A minibinder for the maturation factor HypA: what each change did at the interface

The starting design was a 63-residue minibinder, built from three strands and a helix, and it was aimed at the hydrogenase maturation factor HypA from Bacteroidota. HypA is best known for helping to deliver nickel to hydrogenase enzymes. Every structure and every effect on binding in this talk was computed from models, and none of it has been tested in the laboratory.

The target sequence, which may be one domain of the protein: MHELSVVTSIVKIVQQEVDKIKGKSVLELYLEIGKLSGVEMSSFYFVWPQCINGNILSNTKLFVEEPEGKARCAECETEFYIEKSFDSCPNCKSPFKEIIAGRELKIKKIIIK

The starting binder sequence: LTVRVYRQGGLYYAVAIRRRRREDADPDDEGEDAYYTVVYFAINPSALEALREVLELVREDEQ

This is the structural model for those sequences.
Amino acid sequence: MHELSVVTSIVKIVQQEVDKIKGKSVLELYLEIGKLSGVEMSSFYFVWPQCINGNILSNTKLFVEEPEGKARCAECETEFYIEKSFDSCPNCKSPFKEIIAGRELKIKKIIIK
Amino acid sequence: LTVRVYRQGGLYYAVAIRRRRREDADPDDEGEDAYYTVVYFAINPSALEALREVLELVREDEQ
């Protein structure tokens, strides 16, 4: 869980990238946080302003995409959207599947000045 | 355009870095304030796919 740890890690990664290019500030930050990532979004948004106070992200516009969960059936290879890990394949009813989307937890793009 | 690819934790990270001129910059302003940098990220178990994804992100931002 630990949305605080997630935001802290993001701050560190962004600071590293800013340092590499000798940037001065971050104007915009784009994240992908999938619905199967384990991040509770209301908690994420609650801690975000507290975690960015006084650091490189303090004046940054935040944009977040929340990709839906998607799986591929292990039996028939049908691709389907899921909300829960135990959802079965709509084609053959198999519970066995590979998660192919929705576990994203990453930085997509940073705009640095 | 600068691109780097590295592996960490069994995944490949492709990072593309592009410097762009601000649209609202004074035409006479040649200083650093007229520019900004965009850093794009893509992650994939395949290095080639990570690279392809990051380059597509760059392409999508172009006019």
């Amino acid at each position: 869980m630990h949305e605080l740890s997630v935001v802290t890690s993001i701050v560190k990664i962004v600071q590293q990238e800013v340092d590499k290019i000798k940037g001065k500030s971050v104007l915009e930050l784009y994240l992908e946080i999938g619905k199967l990532s384990g991040v509770e979004m209301s908690s994420f948004y609650f801690v975000w302003p507290q975690c960015i106070n006084g650091n490189i992200l303090s004046n940054t516009k935040l944009f977040v995409e929340e990709p839906e969960g998607k799986a591929r059936c292990a039996e028939c290879e049908t691709e389907f959207y899921i909300e829960k890990s135990f959802d079965s394949c709509p084609n053959c009813k198999s519970p066995f599947k590979e998660i192919i989307a929705g576990r994203e937890l990453k930085i997509k793009k940073i705009i640095i000045k | 355009l600068t691109v780097r690819v590295y592996r960490q934790g069994g995944l490949y990270y492709a990072v593309a870095i592009r410097r762009r001129r601000r649209e609202d910059a004074d035409p006479d302003d040649e200083g650093e304030d007229a520019y900004y940098t965009v850093v794009y990220f893509a992650i994939n178990p395949s290095a080639l796919e990570a690279l392809r994804e990051v380059l597509e992100l760059v392409r999508e931002d172009e006019q």

The binder sat against two parts of the target: a helix, where it met residues such as Ile13, Glu17, Lys20 and Ile21, and a strand running from Lys106 to Lys113, in which lysines and isoleucines are mixed. The binder's third strand lay along that target strand. Backbone hydrogen bonds joined binder Thr37 to target Ile112, binder Val39 to target Ile110, and binder Phe41 to target Lys108. Between them, the side chains of Tyr36, Val38, Tyr40, Phe41 and Ile43 covered target isoleucines and lysines. The binder's helix added two salt bridges, Glu53 to target Lys106 and Asp61 to target Lys109, while Leu57 packed against Lys108. On the first two strands, Arg4 paired with target Glu17 and Ile17 touched target Ile21. One awkward spot was Arg22, in a loop, whose positive charge lay close to that of target Lys113. This design was the first template, and each candidate was compared with the best design so far.

The first candidate carried I17E on the second strand, F41G on the third and E53I on the helix. The log entry would read: binder likely much looser than the template. In the template, Ile17 packed against target Ile21, Phe41 covered Glu17, Ile107 and Ile110, and Glu53 held Lys106 through a salt bridge. The model offered no trustworthy placement for the new version, so its contacts can't be read. A plausible reason is that two nonpolar contacts and one charge pair were given up together, though the three changes can't be separated. The template stayed as it was.

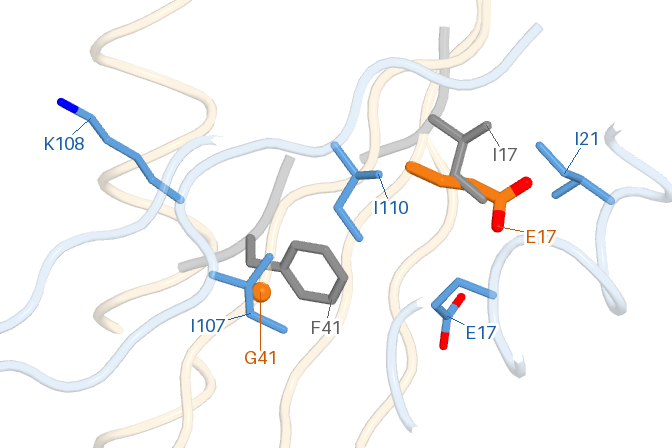
Close-up of I17E and F41G, with the old side chains in gray, the new ones in orange and target residues Glu17, Ile21, Ile107, Lys108 and Ile110 in blue. In every panel, a dashed line is a polar contact in that particular model; the discussion ignores those that don't recur across predictions.

The next candidate combined R22F in the loop with T37S and Y40W on the third strand. According to the prediction, it bound the target better than the template. Arg22 had faced the like charge of target Lys113, whereas Phe22 packed against Leu27 and Lys113. Ser37 kept the backbone hydrogen bond to Ile112 but lost the threonine's contact with Ile21, and Trp40 lay on Lys109 as the tyrosine had. Removing the clash of charges at position 22 may have helped, but the changes came as a set and none can be credited alone. All three were carried forward, so this design became the template.

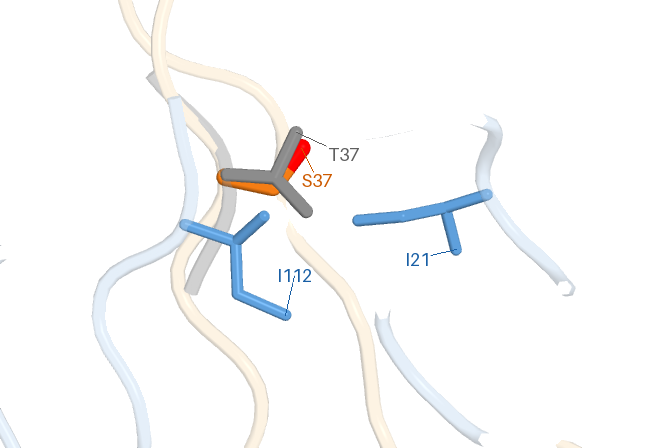
Close-up of T37S, with target residues Ile21 and Ile112.

Then came R4W on the first strand, D33Y in a loop and Y35E on the third strand. What this combination did, basically, was reduce predicted binding. Arg4 had paired with target Glu17, and Asp33 with target Lys24. Trp4 made only slight contact with Lys20, and Tyr33 only grazed Lys113. Position 35 was at the margin of the interface before and after. The likeliest reason is the loss of two salt bridges, which a new hydrogen bond from binder Tyr6 to Lys20 didn't make up for. The template was kept.

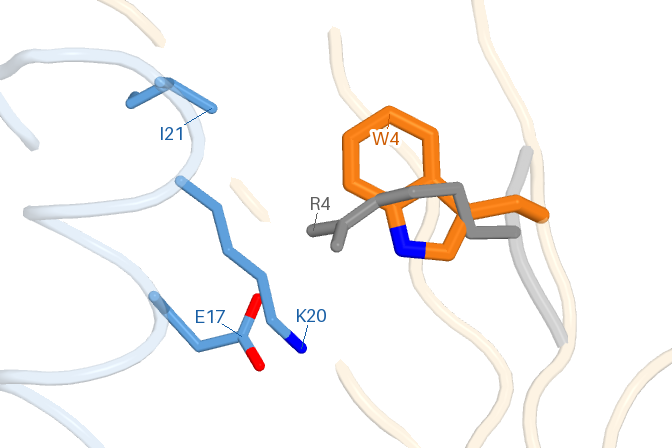
Close-up of R4W, with target residues Glu17, Lys20 and Ile21.

The next candidate was modified through R4I on the first strand and V38W and V39P on the third, and its predicted affinity for the target fell sharply. Val38 had packed against target Lys109 and Ile111, and Val39 had formed a backbone hydrogen bond with Ile110. No reliable pose came out for the variant. Proline has no backbone N-H to offer, so V39P probably disturbed the strand pairing, although the other two changes may have contributed. None of the three was carried forward.

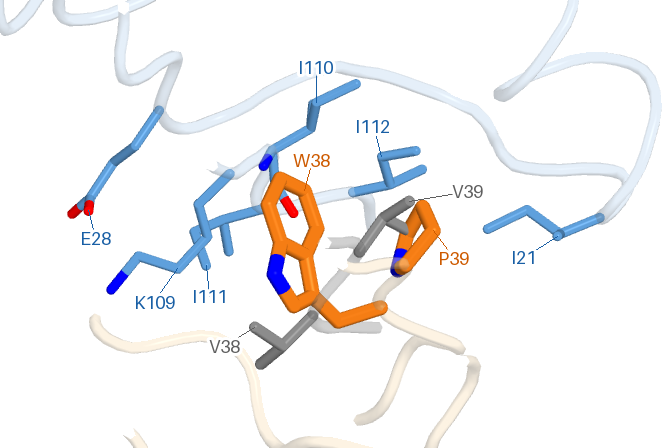
Close-up of V38W and V39P, with the variant laid onto the earlier design's pose and target residues Ile21, Glu28, Lys109, Ile110, Ile111 and Ile112 drawn.

A single change followed, D61V, on the binder's helix. Note the forecast: it was expected to weaken the complex with the target severely. Asp61 had formed a salt bridge with target Lys109, and Val61 barely reached that lysine. Since nothing else was altered, the drop belongs to this position, and the simplest inference is that valine has no negative charge with which to answer the lysine. The template kept its aspartate.

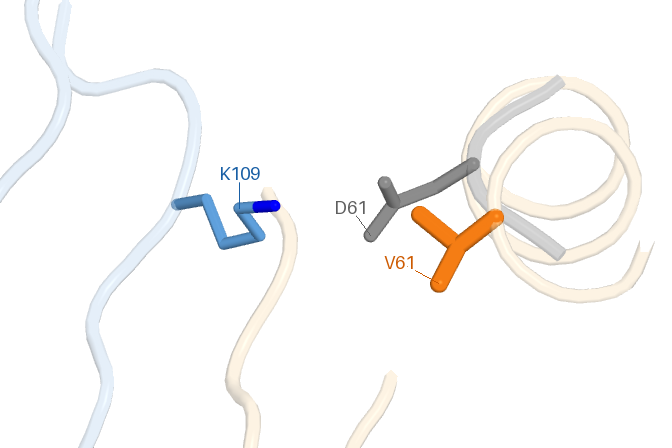
Close-up of D61V, with target residue Lys109.

Next, three positions on the third strand changed together: S37V, V39Y and W40Y. For the binder in complex with the target, this was predicted to be a strongly affinity-reducing change. In the template, Ser37 and Val39 made backbone hydrogen bonds to target Ile112 and Ile110, and Trp40 packed against Lys109. The model couldn't settle on an arrangement for the variant. Tyrosine is much bulkier than valine, so crowding at position 39 is one possible cause, but the set doesn't isolate it. The template was unchanged.

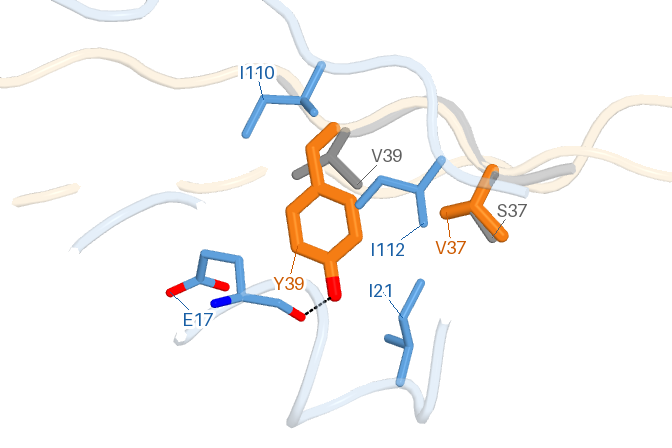
Close-up of S37V and V39Y, with target residues Glu17, Ile21, Ile110 and Ile112.

The next candidate brought Q8A on the first strand, V15E on the second and S37N on the third. In log form: binder likely looser than the template. Asn37 kept the backbone hydrogen bond to target Ile112 and even packed against Ile21. Gln8 had only brushed target Gln16, and Ala8 made no lasting contact. Glu15 gained a salt bridge with Lys20 but also sat near the like charge of Glu17, and the older salt bridge between binder Arg4 and Glu17 disappeared. An acid placed beside Glu17 may explain the loss, though the changes were not tested apart. The template stayed.

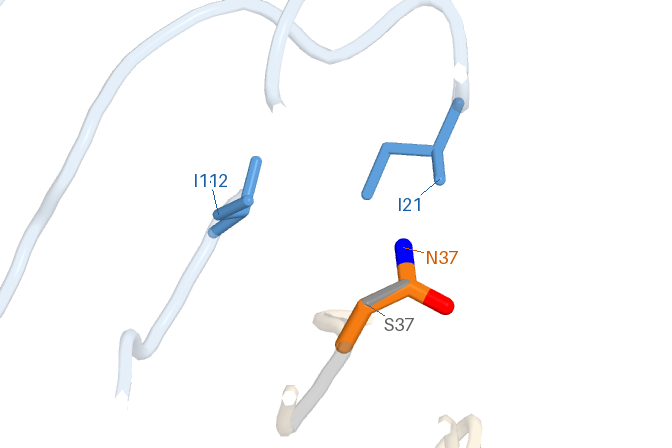
Close-up of S37N, with target residues Ile21 and Ile112.

After that came Y6D on the first strand, Y35L on the third and L57A on the helix. According to the prediction, this variant bound the target about as well as the template. Tyr6 had made a hydrogen bond to target Glu17, and Asp6 made only light contact with Lys20. Positions 35 and 57 had been marginal, touching Lys113 and Lys108 weakly, and Ala57 lost even that. The contacts don't show why losing the hydrogen bond cost so little. With no gain to keep, the template was retained.

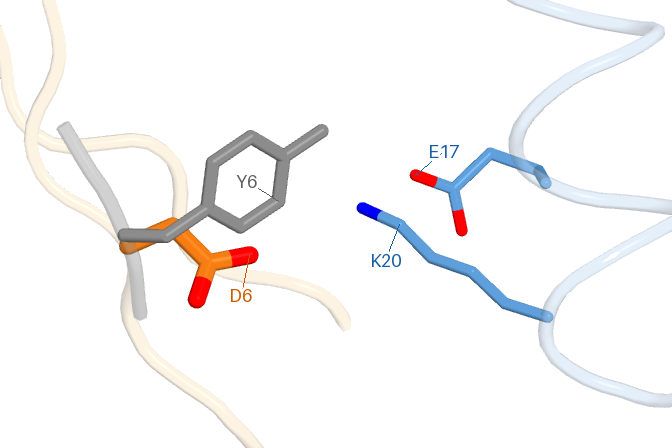
Close-up of Y6D, with target residues Glu17 and Lys20.

The next set was W40R and F41L on the third strand, with L48A on the helix. What it did, basically, was boost predicted binding. Arg40 packed against target Lys108 and Lys109 and made a hydrogen bond to the backbone of Lys108, but its positive charge also lay close to both lysines. Leu41 touched only Ile107, where the phenylalanine had reached Ile13, Glu17, Ile107 and Ile110. Position 48 had no steady contact in either version. Binder Tyr6 and Gln8 gained hydrogen bonds to Lys20 and Gln16, while the salt bridge from Asp61 to Lys109 was lost. The contacts don't single out a cause. All three changes were carried forward in a new template.

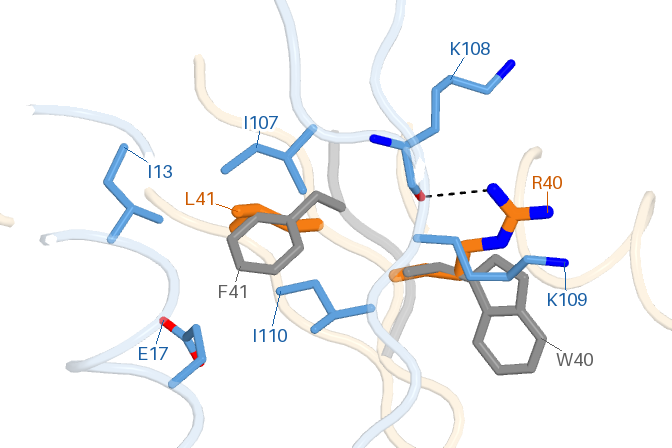
Close-up of W40R and F41L, with target residues Ile13, Glu17, Ile107, Lys108, Lys109 and Ile110.

The following candidate was altered through L41K on the third strand and E53D and L57F on the helix, and its predicted affinity for the target dropped steeply. Leu41 had packed against target Ile107, Glu53 had held Lys106 through a salt bridge, and Leu57 had just touched Lys108. No dependable pose was obtained. A charged lysine is a poor replacement for leucine against an isoleucine, which may be part of the story, but the three changes remain entangled. The template was kept.

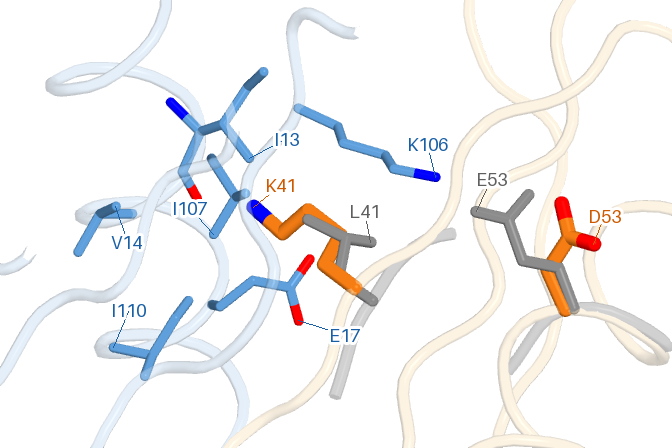
Close-up of L41K and E53D, with the variant laid onto the earlier design's pose and target residues Ile13, Val14, Glu17, Lys106, Ile107 and Ile110 drawn.

Next, position 6 on the first strand was changed alone, with Y6K. Note the expectation here: a weaker complex with the target. Tyr6 had made hydrogen bonds to target Glu17 and Lys20 and packed against Lys20, whereas Lys6 kept no steady contact. The probable reason is that a second positive charge was unwelcome beside Lys20. Small gains elsewhere, such as binder Ile17 packing against Ile21, didn't compensate. Tyr6 stayed in the template.

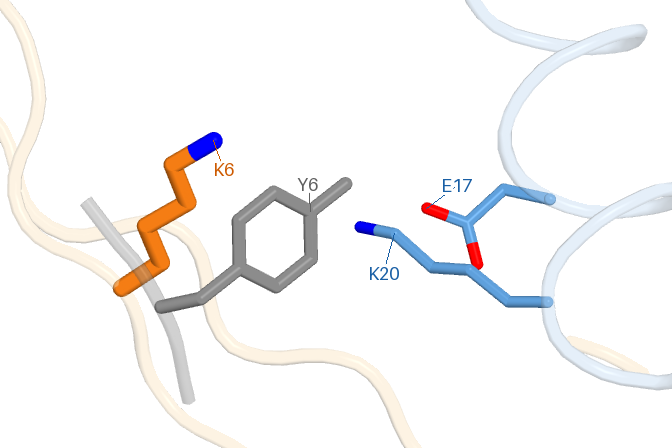
Close-up of Y6K, with target residues Glu17 and Lys20.

Another single change was F22I, in the loop. For the binder in complex with the target, it was predicted to be an affinity-neutral change. Phe22 had packed against target Leu27 and Lys113, and Ile22 kept only the contact with Lys113. Both side chains are nonpolar, which may be what matters most here, more than the aromatic ring. The template held on to Phe22.

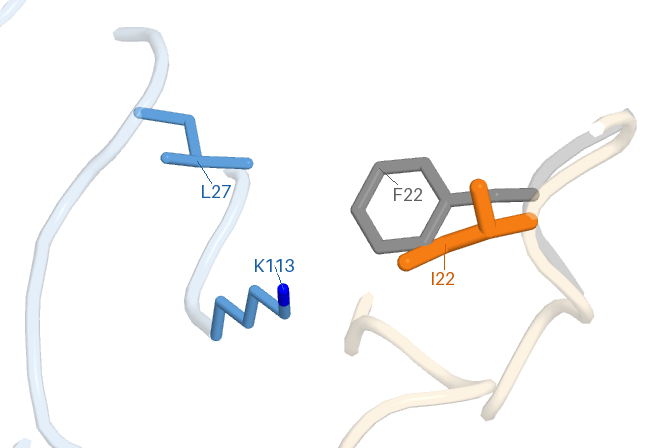
Close-up of F22I, with target residues Leu27 and Lys113.

Position 6 was then tried with the other long basic residue, as Y6R. Log entry: binder likely looser than the template. Arg6 did form a salt bridge with target Glu17, in place of the tyrosine's hydrogen bond, but it also brought its positive charge close to Lys20. As with lysine, that repulsion is the likely problem. The hydrogen bond from binder Gln8 to Gln16 and the contact of binder Tyr13 with Ile13 were lost as well. The template was not replaced.

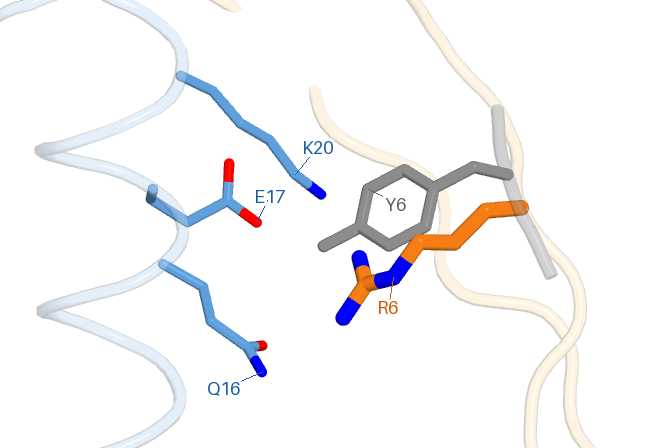
Close-up of Y6R, with target residues Gln16, Glu17 and Lys20.

The next candidate had one change in the middle of the third strand, V39Q. According to the prediction, it bound the target far worse than the template. On paper the contacts looked respectable: Gln39 kept the backbone hydrogen bond to target Ile110, still packed against that residue, and added a hydrogen bond to Glu17. What it lost was the valine's contact with Ile112. Perhaps a polar side chain paid too high a price for sitting among isoleucines, but the contacts alone don't account for so large a drop. Val39 remained.

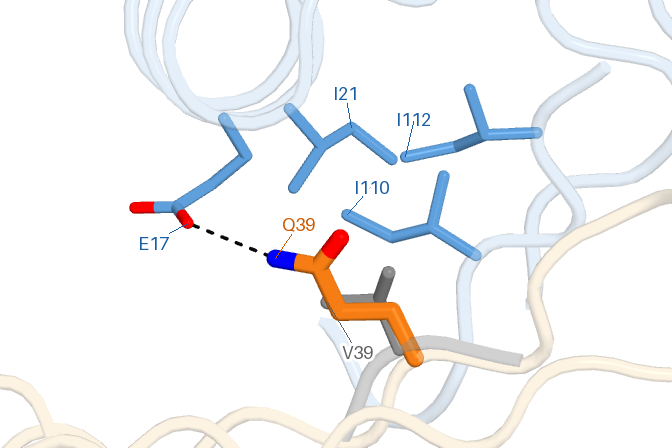
Close-up of V39Q, with target residues Glu17, Ile21, Ile110 and Ile112.

Then position 40 was changed by itself, with R40W. What this did, basically, was improve predicted binding. Arg40 had packed against target Lys108 and Lys109, with a hydrogen bond to the backbone of Lys108, while Trp40 packed against Lys109 alone. A neutral aromatic ring removed the crowding of positive charge, which is the likely reason. Around it, the salt bridge from Asp61 to Lys109 returned, Leu57 packed against Lys108, and Leu41 regained its backbone hydrogen bond to Lys108. This result also suggests that arginine was not the source of the earlier gain made alongside F41L and L48A. R40W was carried forward, giving a new template.

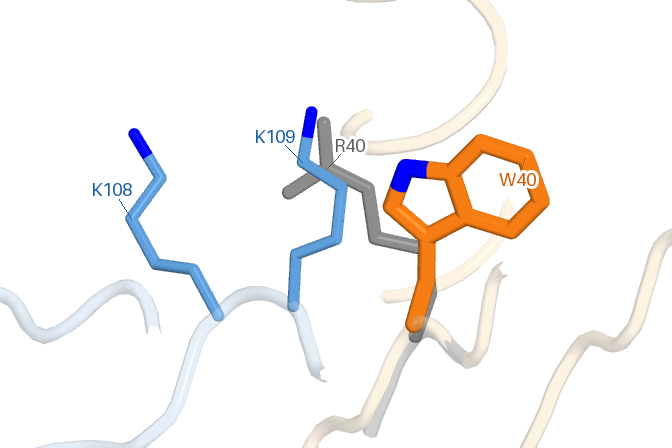
Close-up of R40W, with target residues Lys108 and Lys109.

The next candidate was modified through Y6I on the first strand, S37V on the third and E53Q on the helix, and its predicted affinity for the target fell. Ile6 lost the hydrogen bond to target Glu17 and kept only a faint touch on Lys20. Val37 preserved the backbone hydrogen bond to Ile112 and added packing against Ile21. Gln53 lost the salt bridge to Lys106 and found no steady partner. Glutamine is neutral, so the missing charge pair is a reasonable suspect, but it can't be separated from the change at position 6. The template stood.

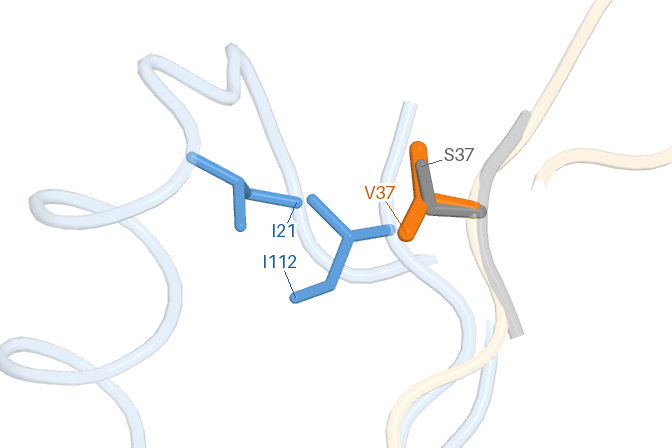
Close-up of S37V, with target residues Ile21 and Ile112.

After that came Y6Q on the first strand, with Y36F and I43S on the third. Note that this set was expected to weaken the complex with the target. Gln6 swapped the hydrogen bond to target Glu17 for one to Lys20 and lost the tyrosine's packing. Phe36 still packed against Ile111, just as Tyr36 had. Ser43 gave up a slight contact with Ile13, and binder Leu57 no longer packed against Lys108. The loss of nonpolar contact may explain the result, but no single change can be blamed. The template was left alone.

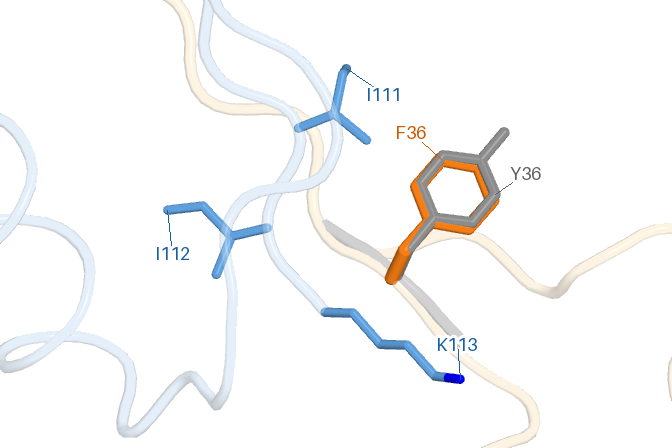
Close-up of Y36F, with target residues Ile111, Ile112 and Lys113.

The next candidate combined Y6F and Q8E on the first strand with L41E on the third. For the binder in complex with the target, it was predicted to be a severely affinity-reducing change. Phe6 lost the hydrogen bond to target Glu17, and Glu8 lost the one that Gln8 had made to Gln16. Leu41 had packed against Ile107 and bonded through its backbone to Lys108. Glu41 lost both and lay near the like charge of Glu17. That repulsion is a likely contributor, though the set doesn't prove it. None of the changes was kept.

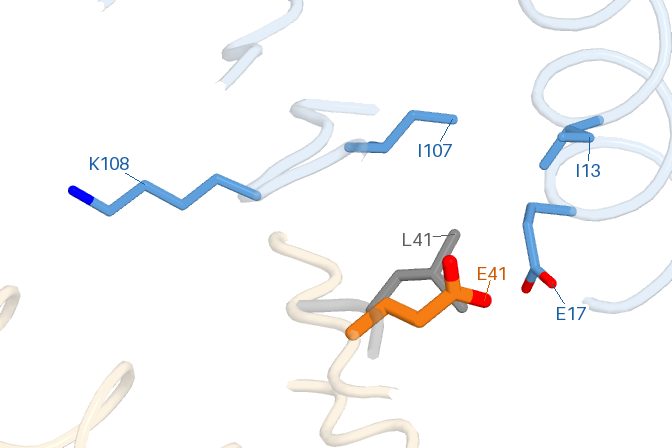
Close-up of L41E, with target residues Ile13, Glu17, Ile107 and Lys108.

One more set joined Y13W on the second strand, E32K in a loop and D61L on the helix. Log entry: binder likely far looser than the template. Trp13 packed against target Ile13 as the tyrosine had, and Lys32 lost a faint contact with Lys24. Leu61 packed against Lys108 and Lys109 but couldn't form the salt bridge that Asp61 had made with Lys109. The missing negative charge is the likeliest reason, in line with D61V, though two other changes were present. The template kept all three of its residues.

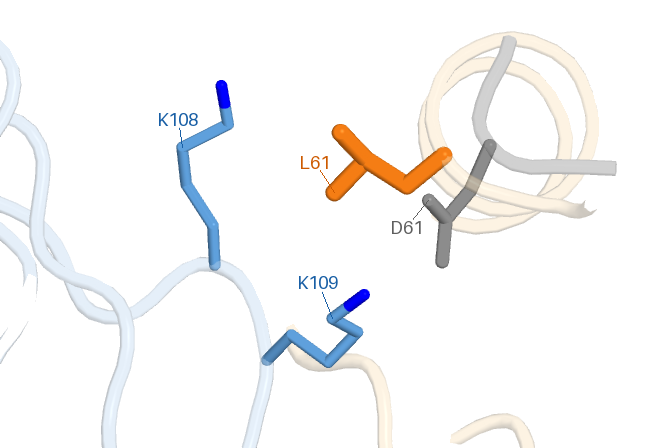
Close-up of D61L, with target residues Lys108 and Lys109.

That was the end of the series, and the best design was the template that R40W had produced. It differed from the starting binder by R22F, T37S, Y40W, F41L and L48A, and it was predicted to bind far better than the start.

The final binder sequence: LTVRVYRQGGLYYAVAIRRRRFEDADPDDEGEDAYYSVVWLAINPSAAEALREVLELVREDEQ

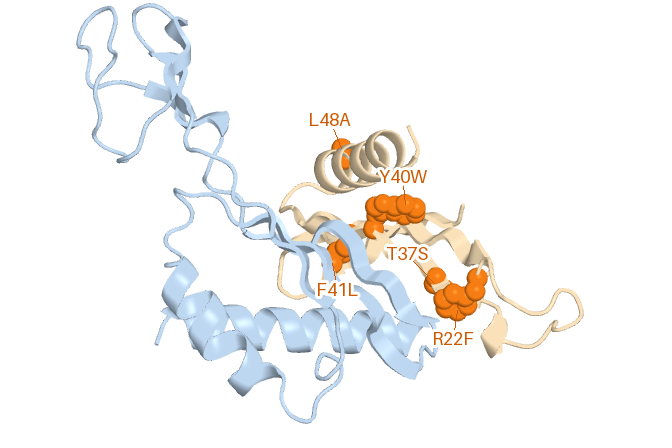
The whole final complex, with the target in pale blue, the binder in pale orange and the side chains that differ from the start as orange spheres.

So what does this target want from a binder? The predictions favor a third strand that pairs with the target's strand from Ile107 to Ile112 and keeps nonpolar side chains facing it. Position 39 was the most sensitive spot there: valine suited it, glutamine alone was very costly, and proline and tyrosine failed in mixed sets. Position 41 favored leucine, while glycine, lysine and glutamate all appeared in sets that fell badly. At position 40, beside Lys108 and Lys109, tryptophan was preferred to arginine in a direct test. Serine at 37 was part of a successful set, and valine and asparagine only of weaker ones, but it was never tested alone.

The target's lysines call for acids on the binder's helix. Asp61, facing Lys109, has the clearest support, since valine alone was very costly. Glu53, facing Lys106, looks worth keeping, although its replacements always came with other changes. In the loop, position 22 favors a nonpolar side chain near Lys113, and phenylalanine and isoleucine were about equal.

Near Glu17 and Lys20, the predictions favor tyrosine at position 6 over lysine or arginine. The other replacements there came in sets, and the one with aspartate held level, so tyrosine is a preference and not a requirement. What to avoid follows from all this: extra positive charge beside the lysines, acids beside Glu17, and polar or charged side chains among the isoleucines. A new contact is not proof of a better binder either, as V39Q showed, and every one of these lessons still awaits an experiment.